Researcher: The target is an archaeal MoaD/ThiS family protein, with this sequence: MPATSESEIRVTGFVRCMKIEVRSGDETYYVDSDKPISVGSVLDNLGIAHSTVLAVIGDTIIPHTSIISDDVSIELVIVSSGG
The starting binder is a nanobody, numbered sequentially along its chain: QVQLVESGGGLVQAGGSLRLSCAASGNISSFNIVGWYRQTPGSQRELVATIFNFNTDYAGNTNYVDSVKGRFTISGDNAKNTVYLQMSSLKPEDTAVYYCNLVKINTPRRTADSYWGQGTQVTVSS

This is the structural model for those sequences.
């Protein structure tokens, strides 16, 4: 995978892929990307319907249109109709 | 259970203004996301405006679809348990049923409950 745009990649000479950890319930998945990628695209890679989950980084909910540019751990919170 | 009731819709001339209200039966300050969506017949419900992380810090967490930026403003009033959508410079393409949406993440973060109102019709005549 070719490197696209990383500020820290100059150290090694290997193509560095971002590692995106995705936690959903008791399951953990990983998505590798050699370029910035939206949360929505990460969900597409995992086959997860966008309307069924919220994406959370730390304590912050992030929109599915958000662009991921570094390694990150994303928690998916399942959305259901209340009541 | 949380009940949401939208009001403030109706028929308005192009260029006019409306203020939609979404009255909640519970305390809105505990919700993580508050928002407005709209839908025309034959289309999927589309985002109009949201406030993400509403229960913590509101500054900079507001998102609008491009077609309404500068014309619509979403806000919340915790004292009245009401979310508003102030709509200005209305256009015929804004005609739709508008739905209020509140989302709460249950503690610990294992699920989120999403609540919708029944909708209020907005019709903008040319």
């Amino acid at each position: 995978m070719p490197a696209t745009s990383e500020s820290e990649i100059r150290v090694t000479g290997f193509v560095r892929c971002m590692k995106i950890e995705v936690r959903s319930g008791d399951e953990t998945y990983y998505v590798d990307s050699d370029k910035p990628i939206s949360v929505g695209s990460v969900l597409d890679n995992l086959g997860i319907a966008h309307s069924t989950v919220l994406a959370v980084i730390g304590d912050t909910i992030i929109p599915h249109t958000s662009i991921i540019s570094d390694d990150v751990s994303i928690e998916l919170v399942i959305v259901s109709s209340g009541g | 259970q949380v009940q949401l009731v939208e009001s403030g819709g109706g028929l308005v001339q192009a260029g006019g203004s409306l203020r939609l209200s979404c009255a909640a039966s519970g305390n809105i300050s505990s919700f993580n996301i508050v928002g407005w969506y709209r839908q025309t017949p034959g289309s999927q419900r589309e985002l109009v405006a949201t406030i993400f992380n509403f229960n913590t810090d509101y500054a900079g967490n507001t998102n609008y679809v491009d077609s309404v930026k500068g014309r619509f403003t979403i806000s919340g009033d915790n004292a009245k348990n009401t979310v508003y959508l102030q709509m200005s410079s209305l256009k015929p393409e804004d005609t739709a049923v508008y739905y209020c949406n509140l989302v709460k993440i249950n503690t610990p973060r294992r699920t989120a409950d999403s609540y919708w109102g029944q909708g209020t019709q907005v019709t903008v005549s040319s």

Modeller: All structures and outcomes here come from computation, with no laboratory measurement behind them.

Researcher: What does N53Q/D57H do in the binder's CDR2?

Modeller: It gives a predicted gain and becomes the running best. Position 53 gives up its packing on target T60 and I61 and its hydrogen bond to the I61 backbone, while H57 packs and hydrogen-bonds with T60, where aspartate had no steady contact. The pose shifts: binder Y37, Q44 and F52 gain contacts as N32 and I33 lose packing. Neither swap can take sole credit.

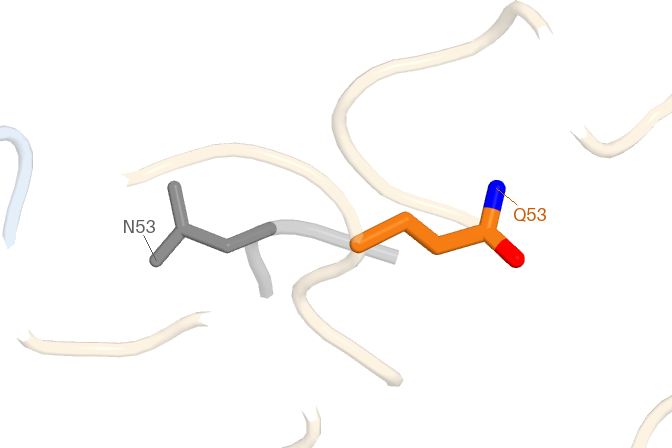
N53Q with the old binder laid onto the new pose, the old side chain gray and the new orange; target residues, blue in close-ups, are too distant to appear. Throughout, dashed lines are the polar contacts of just the one model drawn; only those that persist from model to model count as bonds in the text.

Researcher: And D113L, in CDR3?

Modeller: That is predicted to be beneficial and is carried forward. Aspartate packed only on target G82, whereas leucine also reaches S80. An uncharged side chain may sit more comfortably against these small residues, even though binder A112 loses a backbone hydrogen bond to target I78.

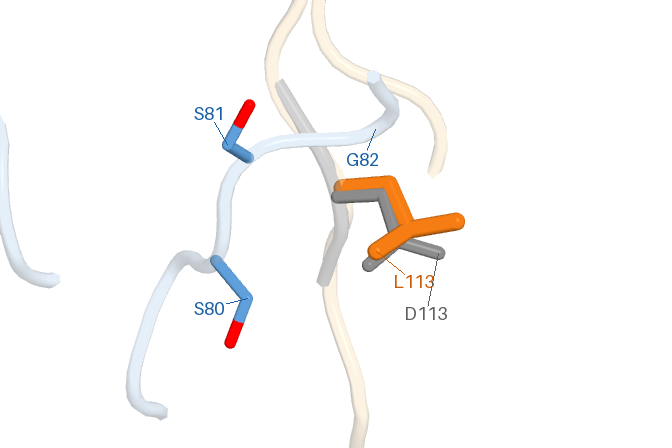
D113L beside target S80, S81 and G82.

Researcher: How does I33L/F52A/L113H fare?

Modeller: A large predicted loss, so it is dropped. No reliable pose emerges. Binder I33, in CDR1, only grazed target L54, but F52 lay against I61, I62 and P63, and L113 against S80 and G82. Disturbing both patches could be too much, though the effects cannot be separated.

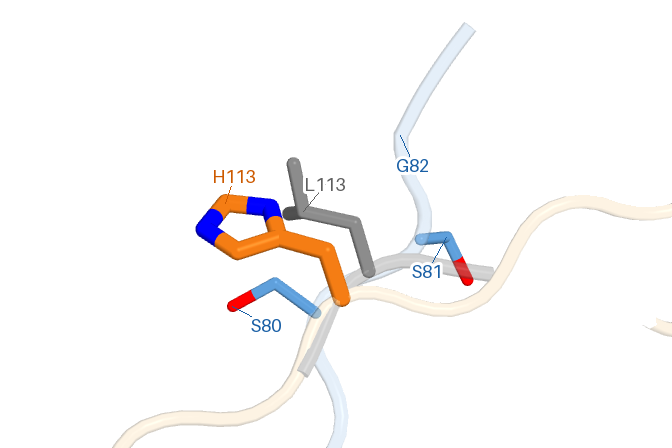
L113H with target S80, S81 and G82.

Researcher: What about F54I/R110S/L113I?

Modeller: This round is predicted to be deleterious, and the running best stands. Binder I54 packs on target I61, which phenylalanine only brushed. However, serine cannot keep R110's salt bridge to target E75, and I113 merely skims target V79 through G82. Those CDR3 losses plausibly outweigh the added packing.

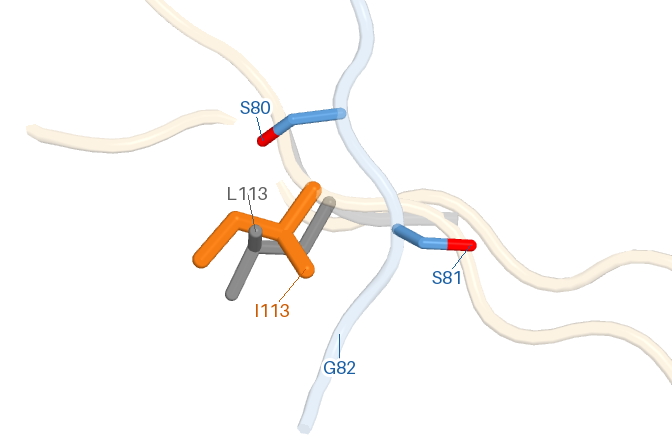
L113I near target S80, S81 and G82.

Researcher: Suppose Q53N restores the original asparagine.

Modeller: The result is a predicted loss, so glutamine stays. Neither residue holds a steady target contact in this pose. Binder I33 regains target L54, but H57 and Y58 lose their packing on target T60 and I62, suggesting an indirect effect on how CDR2 sits.

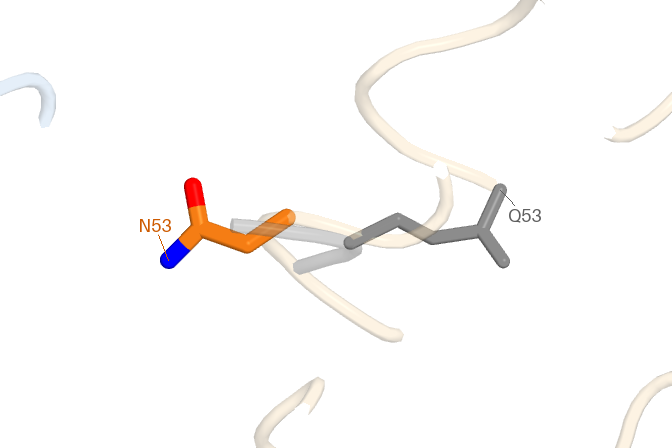
Q53N, with no target residue near enough to draw.

Researcher: Does Y58F matter?

Modeller: It is predicted to be neutral and is not kept. The binder's ring still packs on target I62 and adds target I57. The tyrosine hydroxyl seems dispensable, and the extra contact brings no clear benefit.

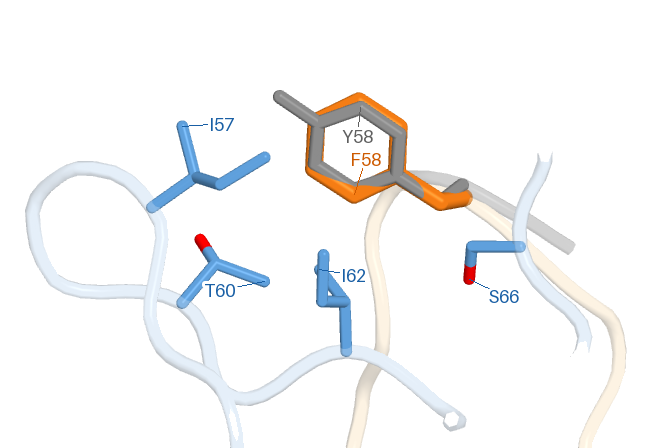
Y58F among target I57, T60, I62 and S66.

Researcher: What happens with F52E/T111I?

Modeller: The pair is predicted to be strongly deleterious and is discarded. There is no dependable pose to inspect. Binder T111, in CDR3, hardly reached target V77, while F52 covered the nonpolar I61, I62 and P63. Trading that ring for a charge may remove support this arrangement needs.

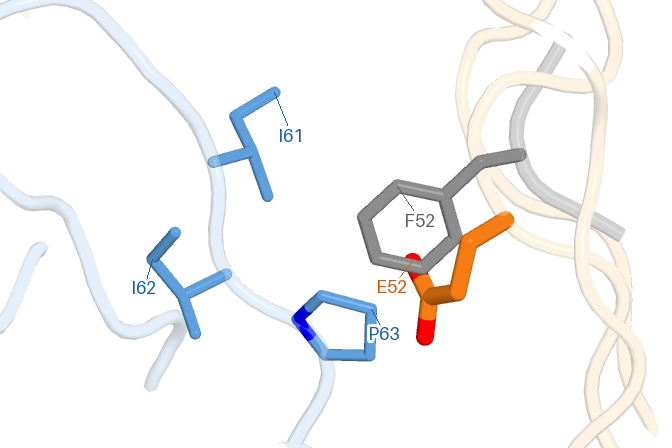
F52E against target I61, I62 and P63.

Researcher: And F54M/T56F/T111I?

Modeller: Another large predicted loss leaves the running best unchanged, again without a convincing pose. All three original residues touched the target only lightly: F54 at I61, T56 at T60 and I61, and T111 at V77. A bulky ring at 56 might crowd the target loop, but the contacts do not settle it.

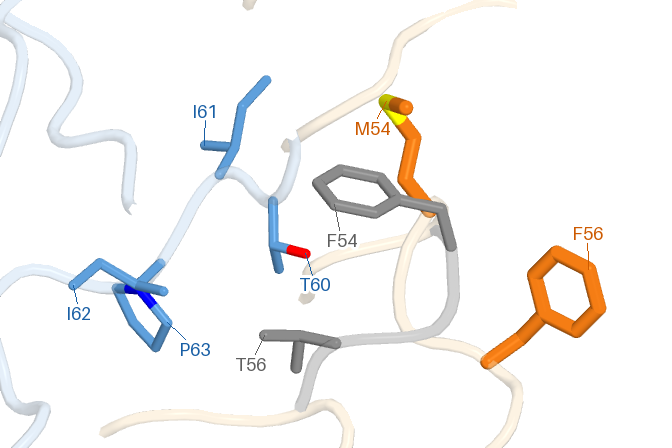
T56F and F54M laid onto the earlier pose, by target T60, I61, I62 and P63.

Researcher: What comes of F52E/Q53N/T111I?

Modeller: A predicted gain, making this the new running best. The pose shifts, and binder N53 again packs on target I61 and hydrogen-bonds to its backbone. E52 keeps only target P63, and I111 grazes V77 and I78. Binder I33 packs on target L54 and I61, and R110 bonds to the G58 backbone, while Y37, Q44 and H57 lose packing.

Both Q53N and F52E/T111I were predicted losses separately. The swaps therefore depend on each other, perhaps because asparagine can anchor the loop only once the pose moves.

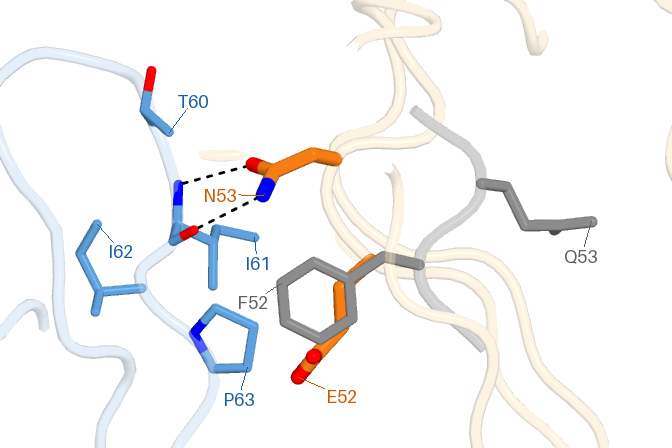
F52E and Q53N alongside target T60, I61, I62 and P63.

Researcher: How about N106D, in CDR3?

Modeller: It is predicted to be beneficial and joins the running best. Neither side chain has a steady target contact, and neighbouring I105 loses its packing on target L54, so the contacts do not explain the gain. An effect on loop shape is possible.

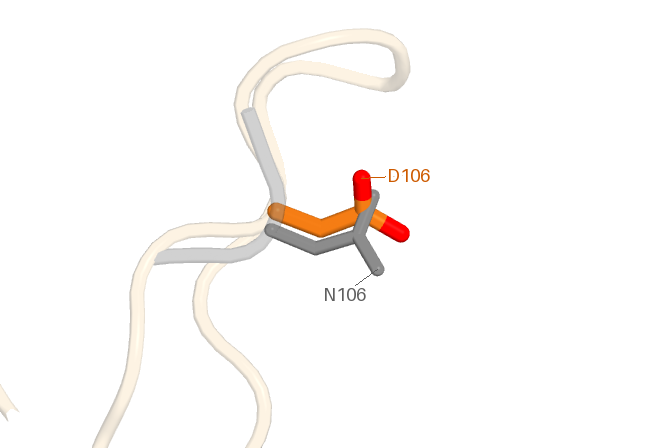
N106D, with no target residue within drawing range.

Researcher: Is S114N tolerated?

Modeller: It brings a predicted loss, so serine remains. Both versions make backbone hydrogen bonds with target S80 and G82. The contacts show no cause, though the smaller serine may suit such close backbone pairing better.

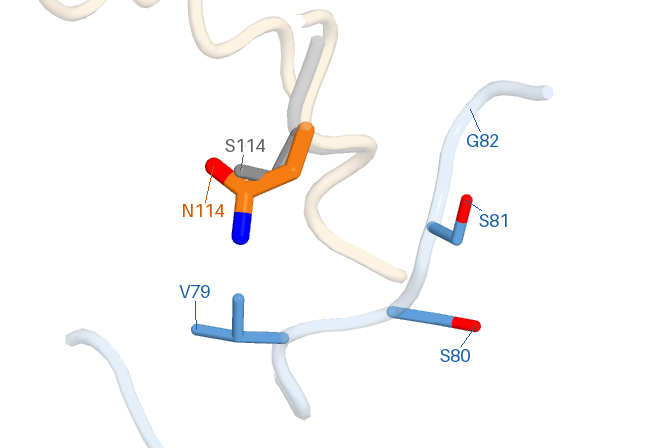
S114N next to target V79, S80, S81 and G82.

Researcher: And S114P at the same position?

Modeller: That is a large predicted loss and is set aside. Both backbone bonds vanish, leaving only packing on target S80. Proline has no amide hydrogen to donate and restricts the backbone, which probably disrupts the pairing. Binder N32, E52 and R110 also lose contacts, and new I105 packing on target L54 and V77 does not compensate.

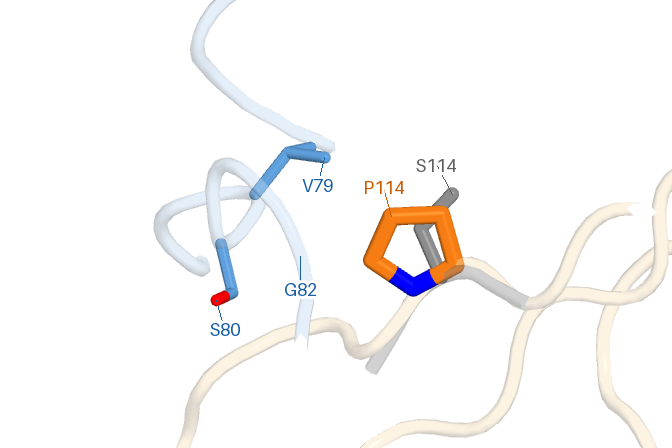
S114P with target V79, S80 and G82.

Researcher: Where does R109L/I111T land?

Modeller: It is predicted to be strongly deleterious and is not adopted. Locally little changes: position 109 has no steady target contact, and 111 still brushes target V77 and I78. Yet binder R110, between them, loses its bond to target G58 and its salt bridge to D59, and N32 loses its bond to the D59 backbone. One or both swaps may unsettle the arginine's placement.

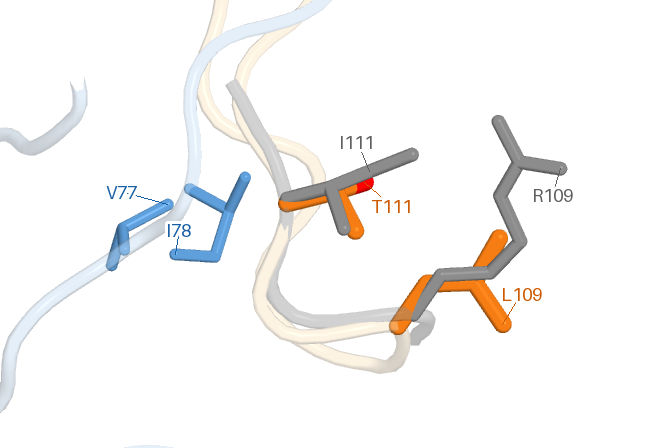
I111T near target V77 and I78.

Researcher: What about I105T/Y115S?

Modeller: This CDR3 pair gives a large predicted loss and is dropped, with no trustworthy pose. Binder I105 lightly touched target L54, V56 and D59, and Y115 rested on G82. Smaller polar residues remove nonpolar surface at both sites, and either could be responsible.

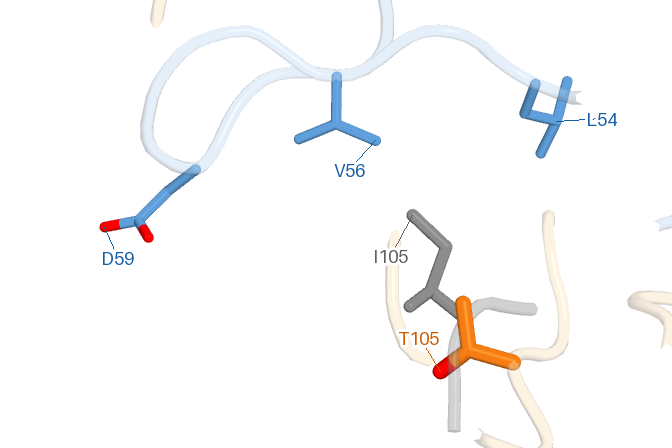
I105T by target L54, V56 and D59.

Researcher: What does R110L do alone?

Modeller: The predicted loss is large, so arginine stays. No reliable pose remains. R110 formed salt bridges with target D59 and E75 and a hydrogen bond to the G58 backbone. Leucine can provide none of these, which likely leaves this acidic patch without a partner.

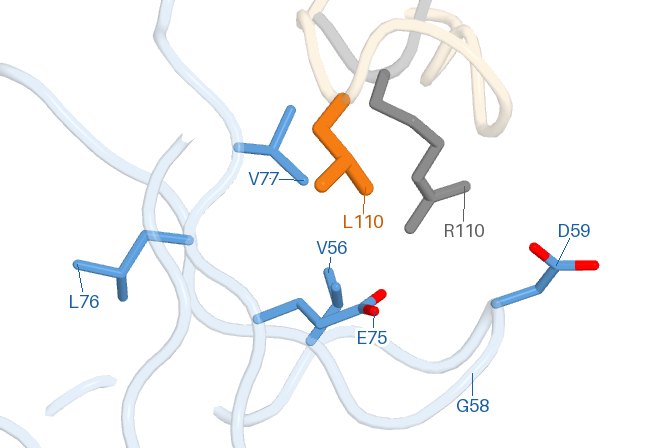
R110L amid target V56, G58, D59, E75, L76 and V77.

Researcher: And F54Y/I111T?

Modeller: It is predicted to be strongly deleterious, and the running best holds. Position 54 has no steady target contact either way, and 111 keeps its light touch on target V77 and I78. The pose shifts, and binder N32 and R110 lose the same bonds to target G58 and D59 as with R109L/I111T. That points to the shared I111T, although no round isolates it.

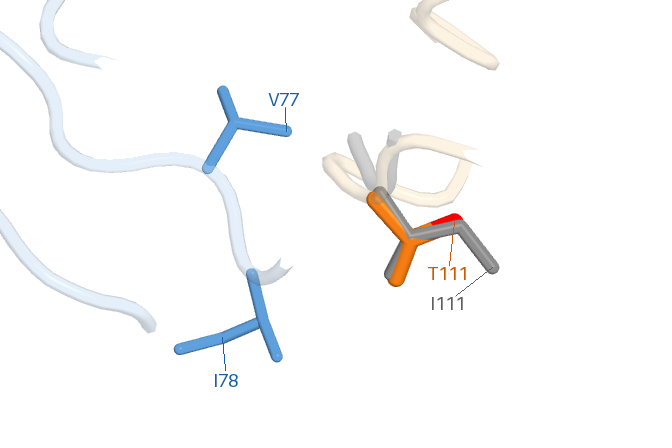
I111T beside target V77 and I78.

Researcher: How does N53A turn out?

Modeller: As a large predicted loss with no credible pose, so it is not kept. Alanine lacks the amide that bonded to the target's I61 backbone and offers less surface for packing. The present arrangement appears to rely on that anchor.

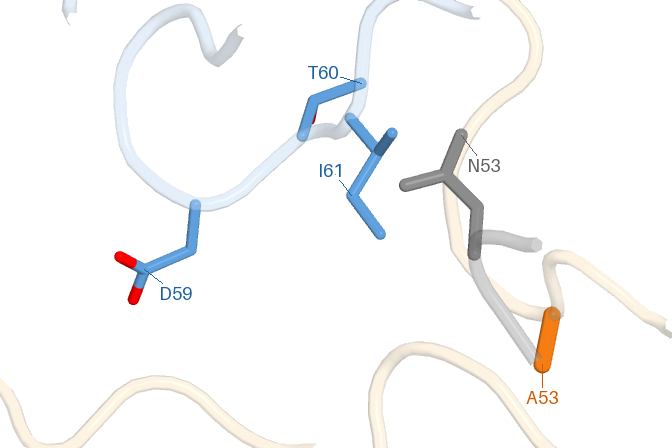
N53A laid onto the earlier pose, near target D59, T60 and I61.

Researcher: What is the effect of N32F/Y115Q?

Modeller: The pair is predicted to be strongly deleterious and is discarded. The pose becomes uncertain. Phenylalanine's side chain cannot replace the hydrogen bond from binder N32 to the target's D59 backbone, and glutamine removes the ring lying on G82. Either change might account for it.

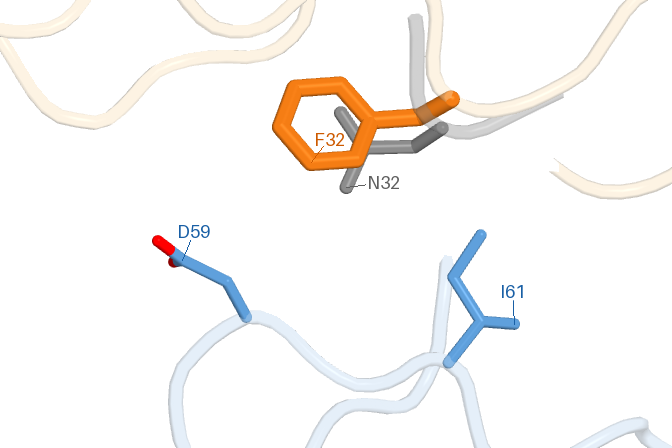
N32F laid onto the earlier pose, by target D59 and I61.

Researcher: And R110M?

Modeller: It too brings a large predicted loss and no dependable pose, leaving arginine in place. Methionine is long and flexible but uncharged. Together with the leucine result, this suggests that target G58, D59 and E75 call for arginine's charged, hydrogen-bonding tip rather than reach alone.

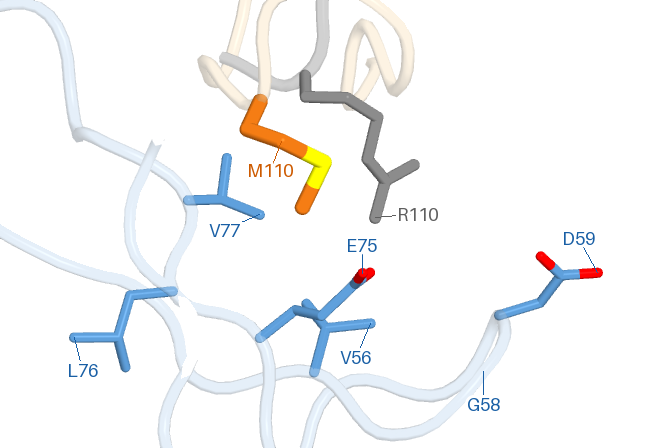
R110M among target V56, G58, D59, E75, L76 and V77.

Researcher: Which design is best overall?

Modeller: The one carrying F52E/D57H/N106D/T111I/D113L, with position 53 back at asparagine. It shows a large predicted gain over the start, although its modelled interface is only moderately certain.

Its sequence is: QVQLVESGGGLVQAGGSLRLSCAASGNISSFNIVGWYRQTPGSQRELVATIENFNTHYAGNTNYVDSVKGRFTISGDNAKNTVYLQMSSLKPEDTAVYYCNLVKIDTPRRIALSYWGQGTQVTVSS

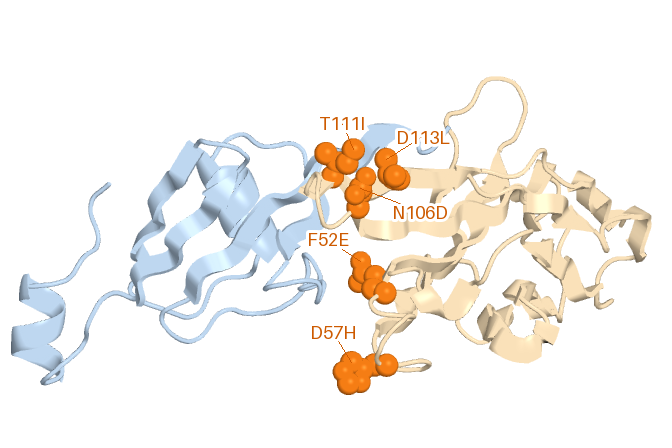
The whole final complex, with the target pale blue, the binder pale orange and side chains that differ from the start as orange spheres.

Researcher: So what does this target want from a binder?

Modeller: The predictions favor a hold on three neighbouring regions. At target G58, D59 and E75, they favor arginine at binder position 110, supported by hydrogen bonds from binder N32 and T107 to D59.

Along target I78 to G82, they favor backbone pairing through binder A112 and S114, with a small serine at 114. A112 also packs on target L54 and V79. Leucine is preferred to aspartate at 113, and tyrosine at 115 covers G82, though it is never changed alone.

Around target I61, they favor asparagine at 53 for the backbone bond, with nonpolar I33 against target L54 and I61. Binder E52 and I111 are favored only in company with N53, and D106 helps without a steady contact.

The predictions argue against nonpolar replacements at 110, proline or asparagine at 114, alanine at 53 and, less certainly, threonine at 111 in the final pose. They also caution against assuming that a swap's effect carries over once the pose shifts.